A leucine on a helix of the target, ringed in the starting complex by aromatic side chains of the binder, marks the centre of this site. The target is a SUF system NifU family Fe-S cluster assembly protein from Cerasicoccaceae, and its partner is a helical minibinder of 64 residues. None of these binders was made or assayed, and all structures and effects on binding are predictions.

Target sequence: MPLTPELYQEILLDHSKHPRARGLLEAPTHGAEAKNPEAGDEVALTLRTDPKGKIVAIGWEAAGSAVLRASCSLMSERVNGLDIDEAKALAGRFRAFLTGPEPAEAETDFWEDAAALGGIRHLPPRVKCAMLPWRALLAVEEV

Starting binder: MSRRERRRRERLAEQIFNFISKAKRYDFSEEEILQWLSEFFPSFTDEELEELYEEWLRRERARQ

The two are predicted to dock like this:
């Protein structure tokens, strides 16, 4: 009974080794930082939105575990192209996905590749690592 | 350690070998692979994971 199915392991390895949207933006419209002091994890997140609030660019840097990097990468794919308010709502839903009871199959399907982080719900210290970029997203403010 | 727990850990060891093979295809270093193993298989100590990595190496050499 593996904590993470083989398909999800491939997704996490890929996103950790080939992170999407890594690198802080030169001209962001929004930014935030978040930390897990006990684990030493840190994230800096930058976004650029168009005048309607649609996210047109994402950039991040992170220091910490491989789980943290994979989560930043997966989040970036999931929120690119959304309105910033929709992206924040998605972050709240992701928190429920990781911290709530075992989700129904439809909720797992909704998350697509980001569902690969779902097995982490059984490892409370790793939940904090996986949530960190999503916490930064919830906290973004205009620069 | 109970008989049930020993059997569970033996099954996890084979999953660890499979994981190492995958991670090597992504060109992760040994240090990086051990870090992933500690995150996916928290019931194993760092020393146990290092021993399993060395066993994986022995199996790979024997296969060649």
């Amino acid at each position: 009974m593996p904590l993470t199915p083989e398909l999800y392991q491939e997704i996490l390895l890929d996103h950790s080794k080939h992170p999407r949207a890594r690198g802080l933006l030169e001209a962001p419209t929004h930014g935030a930082e978040a930390k897990n002091p006990e684990a030493g994890d840190e994230v800096a997140l930058t976004l650029r939105t168009d005048p309607k609030g649609k996210i047109v660019a994402i950039g991040w840097e992170a220091a910490g575990s491989a789980v943290l990097r994979a989560s930043c990468s997966l989040m970036s794919e999931r929120v690119n192209g959304l309105d910033i308010d929709e992206a924040k709502a998605l972050a709240g839903r992701f928190r429920a996905f990781l911290t709530g009871p075992e989700p129904a199959e439809a909720e797992t399907d909704f998350w697509e590749d980001a569902a690969a982080l779902g097995g982490i719900r059984h490892l409370p210290p790793r939940v904090k690592c996986a949530m960190l970029p999503w916490r930064a997203l919830l906290a973004v403010e205009e620069v | 350690m109970s008989r049930r727990e020993r059997r569970r850990r033996e099954r996890l060891a084979e999953q660890i070998f499979n994981f190492i093979s995958k991670a090597k295809r992504y060109d992760f270093s040994e240090e990086e692979i051990l870090q992933w193993l500690s995150e996916f298989f928290p019931s194993f100590t760092d020393e146990e994971l290092e021993e399993l990595y060395e066993e994986w190496l022995r199996r790979e050499r024997a296969r060649q």

The leucine is target L13, whose helix also presents Q9, L12, the acidic E6, E10 and D14, and the basic K17. Target S65, A66, V67 and R126 form an adjoining patch. Each mutant is compared with the parent, meaning the best design up to that point. Residues belong to the binder unless assigned to the target.

The first mutant combines N18F and Y26N in helix 1. N18 grazes target E6, while Y26 hydrogen-bonds to target E10 and lies against target L13 and D14. The predicted effect is strongly negative, and no reliable complex is obtained. Asparagine probably covers the target helix poorly, although the new phenylalanine may share the blame.

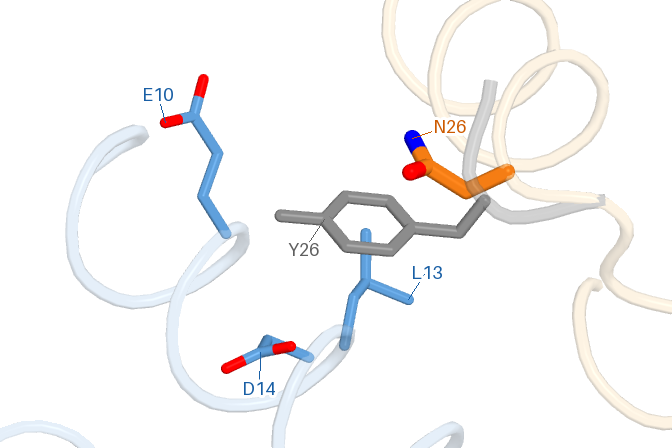
Y26N beside target E10, L13 and D14, with the old side chain in gray, the new one in orange and target residues in blue. These views use one predicted model apiece and draw its polar contacts as dashes; the discussion ignores those that don't recur across predictions.

E32A and Q35F alter helix 2, where E32 brushes target K17 and Q35 skims target G64, S65 and A66. Together they have a negative predicted effect, with the binder's placement left uncertain. These peripheral positions may prefer polar side chains, but the two mutations cannot be judged separately.

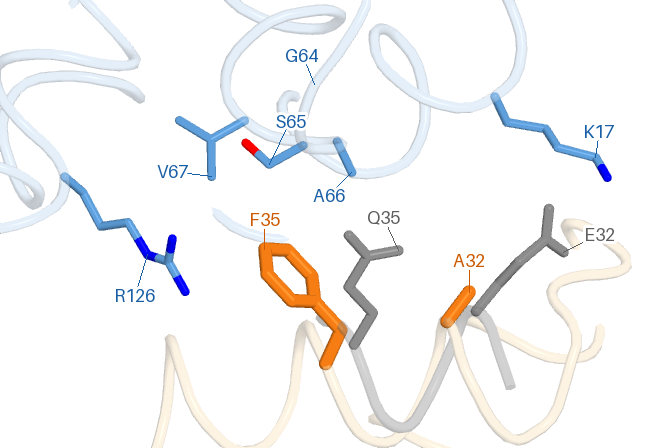
Q35F and E32A with target K17, G64 to V67, and R126.

D27G removes a side chain from the loop after helix 1, where D27 makes a backbone hydrogen bond to target K17. The predicted effect is neutral, and the parent is retained. Glycine keeps that bond, which suggests that the aspartate side chain adds little. Elsewhere, E39 loses its hydrogen bond to the backbone of target V67.

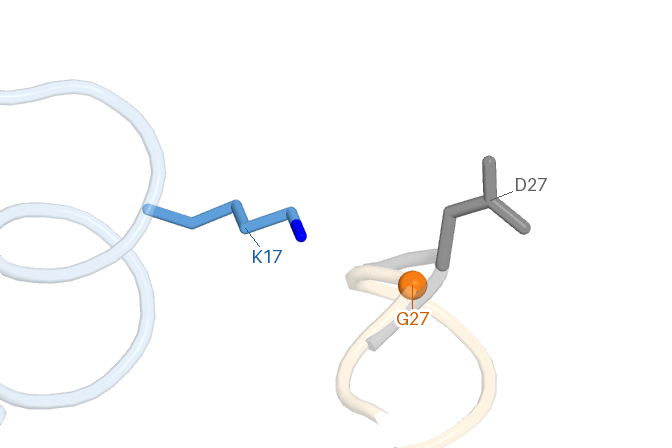
D27G next to target K17.

Two loop residues change in the mutant carrying F28W and P42F. F28 rests on target L13, S16 and K17, and P42 on target L123. Here the predicted effect is negative, and the complex is poorly defined. Either larger side chain could crowd the surface that its predecessor fits.

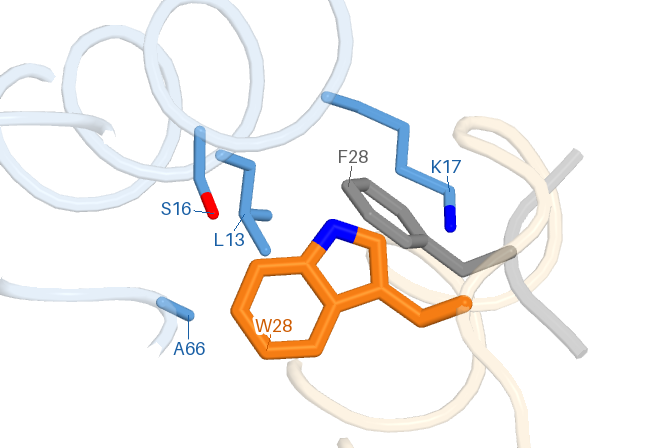
F28W among target L13, S16, K17 and A66.

E39R and F40G fall at the end of helix 2. E39 lies against target S65, V67 and R126 and hydrogen-bonds to the backbone of that valine, while F40 contacts target L12. A large negative effect is predicted, with no dependable binding mode. Arginine would plausibly repel target R126 and cannot replace a carboxylate as a hydrogen-bond acceptor. Glycine, for its part, gives up nonpolar contact and may fray the helix.

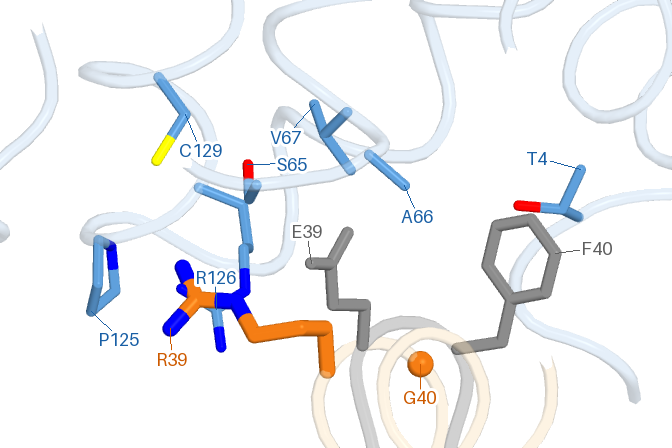
The E39R and F40G mutant superimposed on the parent's pose, near target T4, S65, A66, V67 and R126.

Y26L replaces the tyrosine that covers target L13 and D14 and hydrogen-bonds to target E10. Its predicted effect is negative. The model does not settle on an interface, but leucine has neither the hydroxyl nor the broad ring, and in this parent that loss appears to go uncompensated.

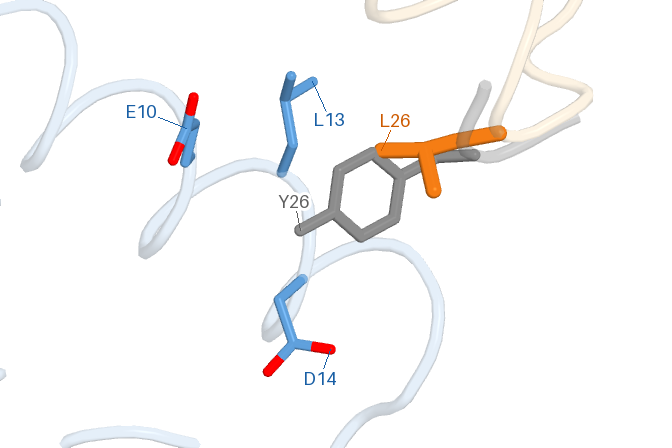
Y26L facing target E10, L13 and D14.

F40R exchanges the ring that meets target L12 for a long, charged side chain. The effect on predicted binding is strongly negative, and the binder cannot be placed with confidence. Burying a charge against leucine is probably costly. Like the earlier mutant containing F40G, this one is consistent with a need for hydrophobic bulk here.

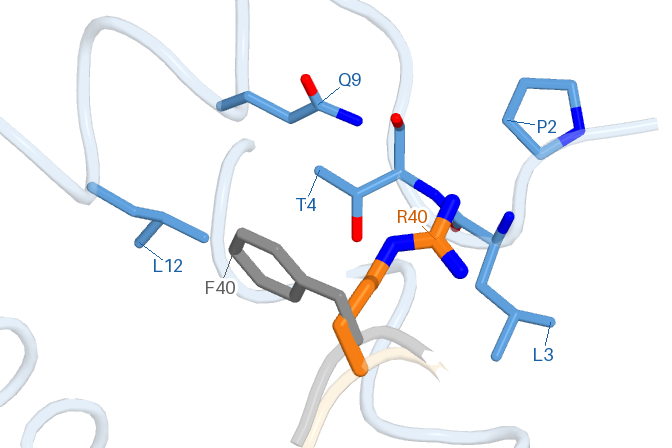
F40R overlaid on the parent's pose, with target P2, L3, T4, Q9 and L12.

In helix 1, Q15M replaces a glutamine that only just reaches target P2. The prediction is essentially unchanged, so the parent stays. Methionine finds no lasting partner, which may be why its greater hydrophobicity brings nothing. E39 meanwhile trades its hydrogen bond to the backbone of target V67 for a salt bridge with target R126.

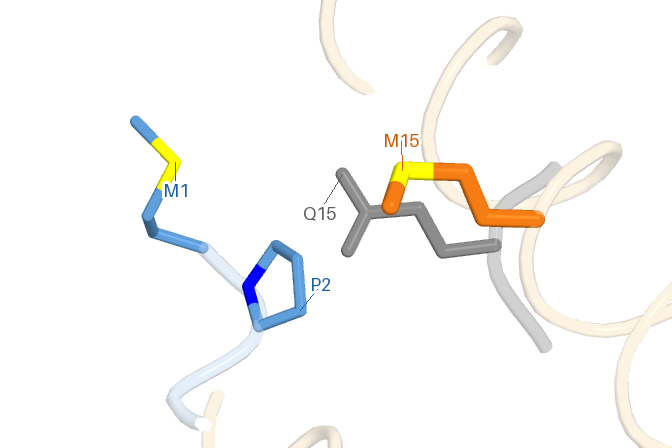
Q15M near target M1 and P2.

F28W, now alone, enlarges the loop ring that sits on target L13, S16 and K17. The predicted effect is negative and large, and no clear docking emerges. Tryptophan is thus harmful without P42F, perhaps because the indole does not fit the space that holds a phenyl ring.

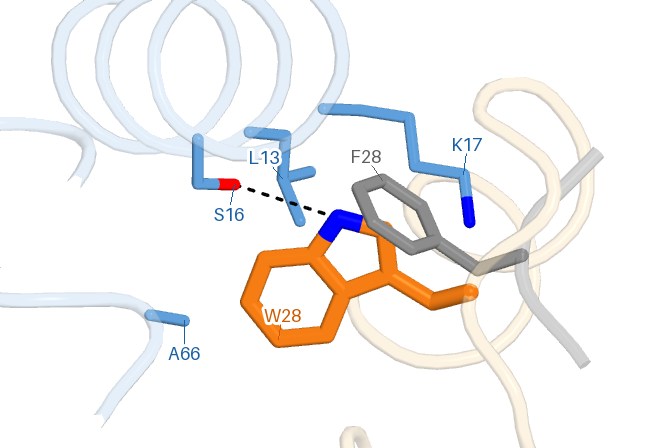
F28W against target L13, S16, K17 and A66.

Y26L is next paired with W36V. Y26 contacts target E10, L13 and D14, while W36 spreads from helix 2 across target L12, L13, S16, A66 and V67. The pair has a positive predicted effect, and this mutant becomes the parent. L26 still covers target L13 and D14, without the hydrogen bond to target E10. V36 makes only light contact with target L13 and A66, and E32 gains a salt bridge to target K17. Since Y26L alone is unfavourable, W36V makes the difference in the presence of L26. Removing the bulky indole may let helix 2 settle differently against the target, though W36V is not examined by itself.

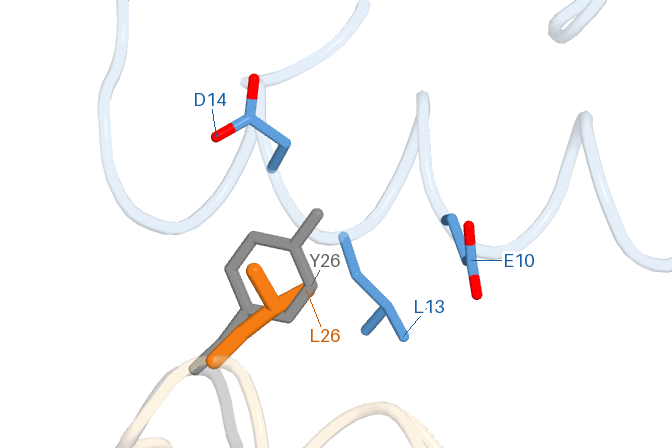
Y26L alongside target E10, L13 and D14.

Q15R and L26M both lie in helix 1, where Q15 now has no persistent contact and L26 leans on target L13 and D14. Their predicted effect is strongly negative. R15 reaches target P2 and M26 keeps the leucine's partners, so the contacts do not explain the result. The added positive charge or the flexibility of methionine could be responsible.

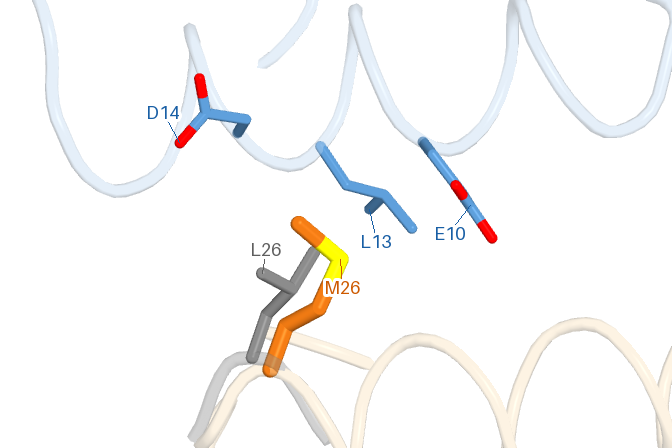
L26M with target E10, L13 and D14.

F41V shrinks a residue in the loop after helix 2 that has no regular contact with the target. The model predicts a strongly negative effect and yields no trustworthy complex. F41 may support the binder's own fold or hold the neighbouring E39 and F40 in position.

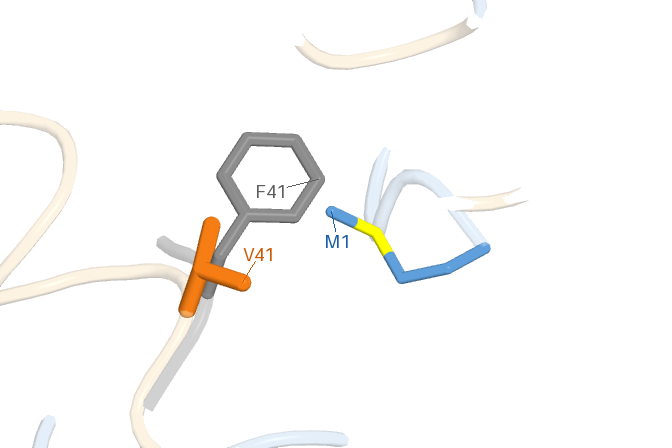
F41V superimposed on the parent's pose, near target M1.

Q15E places an acid where the parent's glutamine makes no sustained contact. The predicted effect is positive, and the mutation is carried forward. E15 also lacks a stable partner, so no direct interaction accounts for the gain. A longer-range effect of charge would fit the neutral methionine and the unfavourable arginine-containing mutant, but remains conjecture.

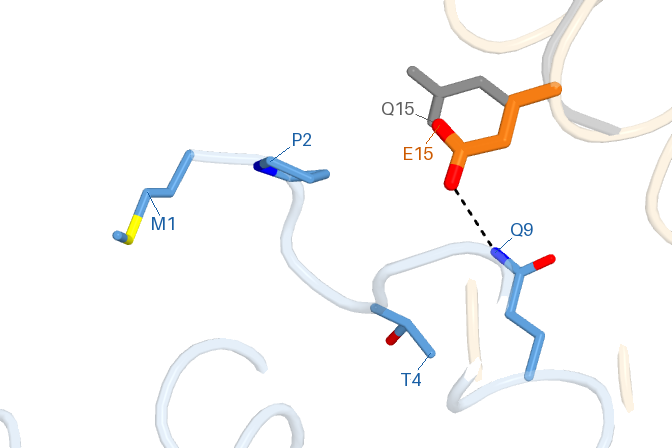
Q15E near target M1, P2, T4 and Q9.

F28G and V36Q change the ring lying on target L13 and K17 and the valine that grazes target L13 and A66. For this pair the predicted effect is strongly negative, with the interface unresolved. Both mutations withdraw nonpolar surface from around target L13, and glycine may also loosen the loop. Their separate shares are unknown.

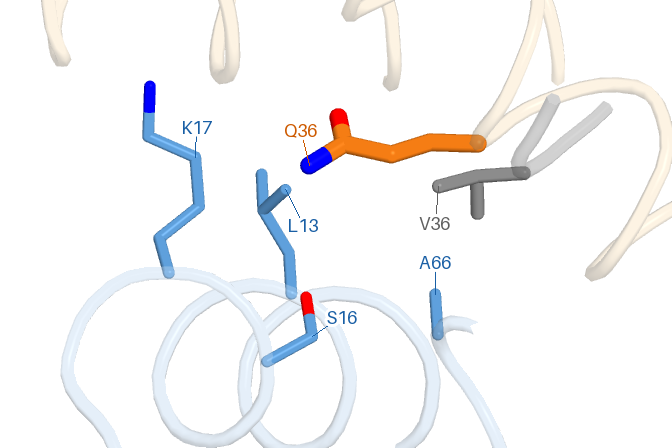
V36Q beside target L13, S16, K17 and A66.

F19L is combined with E32R. From helix 1, F19 presses on target Q9 and L13, while E32 forms the salt bridge to target K17. The predicted effect is strongly negative, and no convincing bound arrangement is found. Arginine would set a positive charge near the lysine, and leucine may fill the ring's space incompletely, so either could contribute.

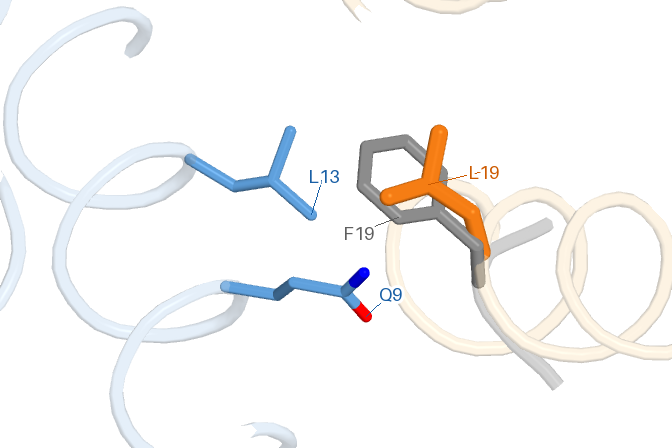
F19L with target Q9 and L13.

D27G returns together with L57Q. D27 makes its backbone hydrogen bond to target K17, whereas L57, in helix 3, has no consistent contact with the target. A positive effect is predicted, and both mutations are kept. G27 now only brushes target K17, and Q57 remains unengaged. N18 gains a hydrogen bond to target E6, which E15 also touches despite their like charges. The hydrogen bond from K22 to target Q9 disappears, as do the contacts of F40 with target V67 and of P42 with target L123. These scattered changes suggest that the binder shifts on the site. D27G alone is neutral in an earlier parent, so the gain may come from L57Q, the combination or the altered background.

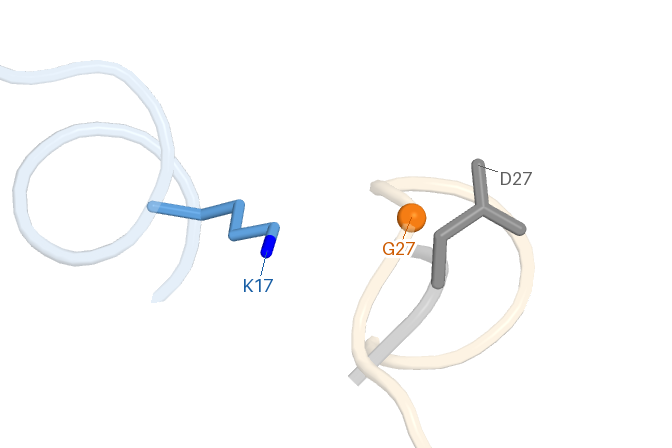
D27G beside target K17.

This mutant is the best design overall, with a strongly positive predicted effect relative to the start. It carries Q15E, Y26L, D27G, W36V and L57Q.

Final binder: MSRRERRRRERLAEEIFNFISKAKRLGFSEEEILQVLSEFFPSFTDEELEELYEEWQRRERARQ

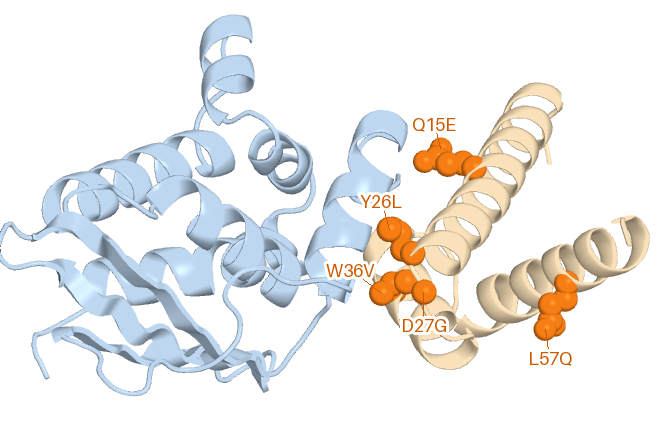
The final complex, with the target in pale blue, the binder in pale orange and side chains that differ from the start as orange spheres.

The predictions favour a binder that surrounds target L13 with fitted hydrophobic side chains: phenylalanine at 19 and 28, and leucine at 26 when paired with valine at 36. They also favour phenylalanine at 40, which in the final model lies against target L3, T4, Q9 and L12 and shares a main-chain hydrogen bond with target L3. A further phenylalanine is preferred at 41, where it now touches target P2.

Around this core, the favoured design places glutamate at 32 and 39 to pair with target K17 and R126, with E39 also hydrogen-bonding to the backbone of target A66 and V67. Polar residues line the other edge, where N18 and K22 engage target E6, and E15 hydrogen-bonds to target Q9. The predictions argue against tryptophan at 28, arginine at 40 and valine at 41. Less directly, because the evidence comes from paired mutations, they discourage arginine at 15, 32 or 39, glycine at 28 or 40, and polar amides at 26 or 36.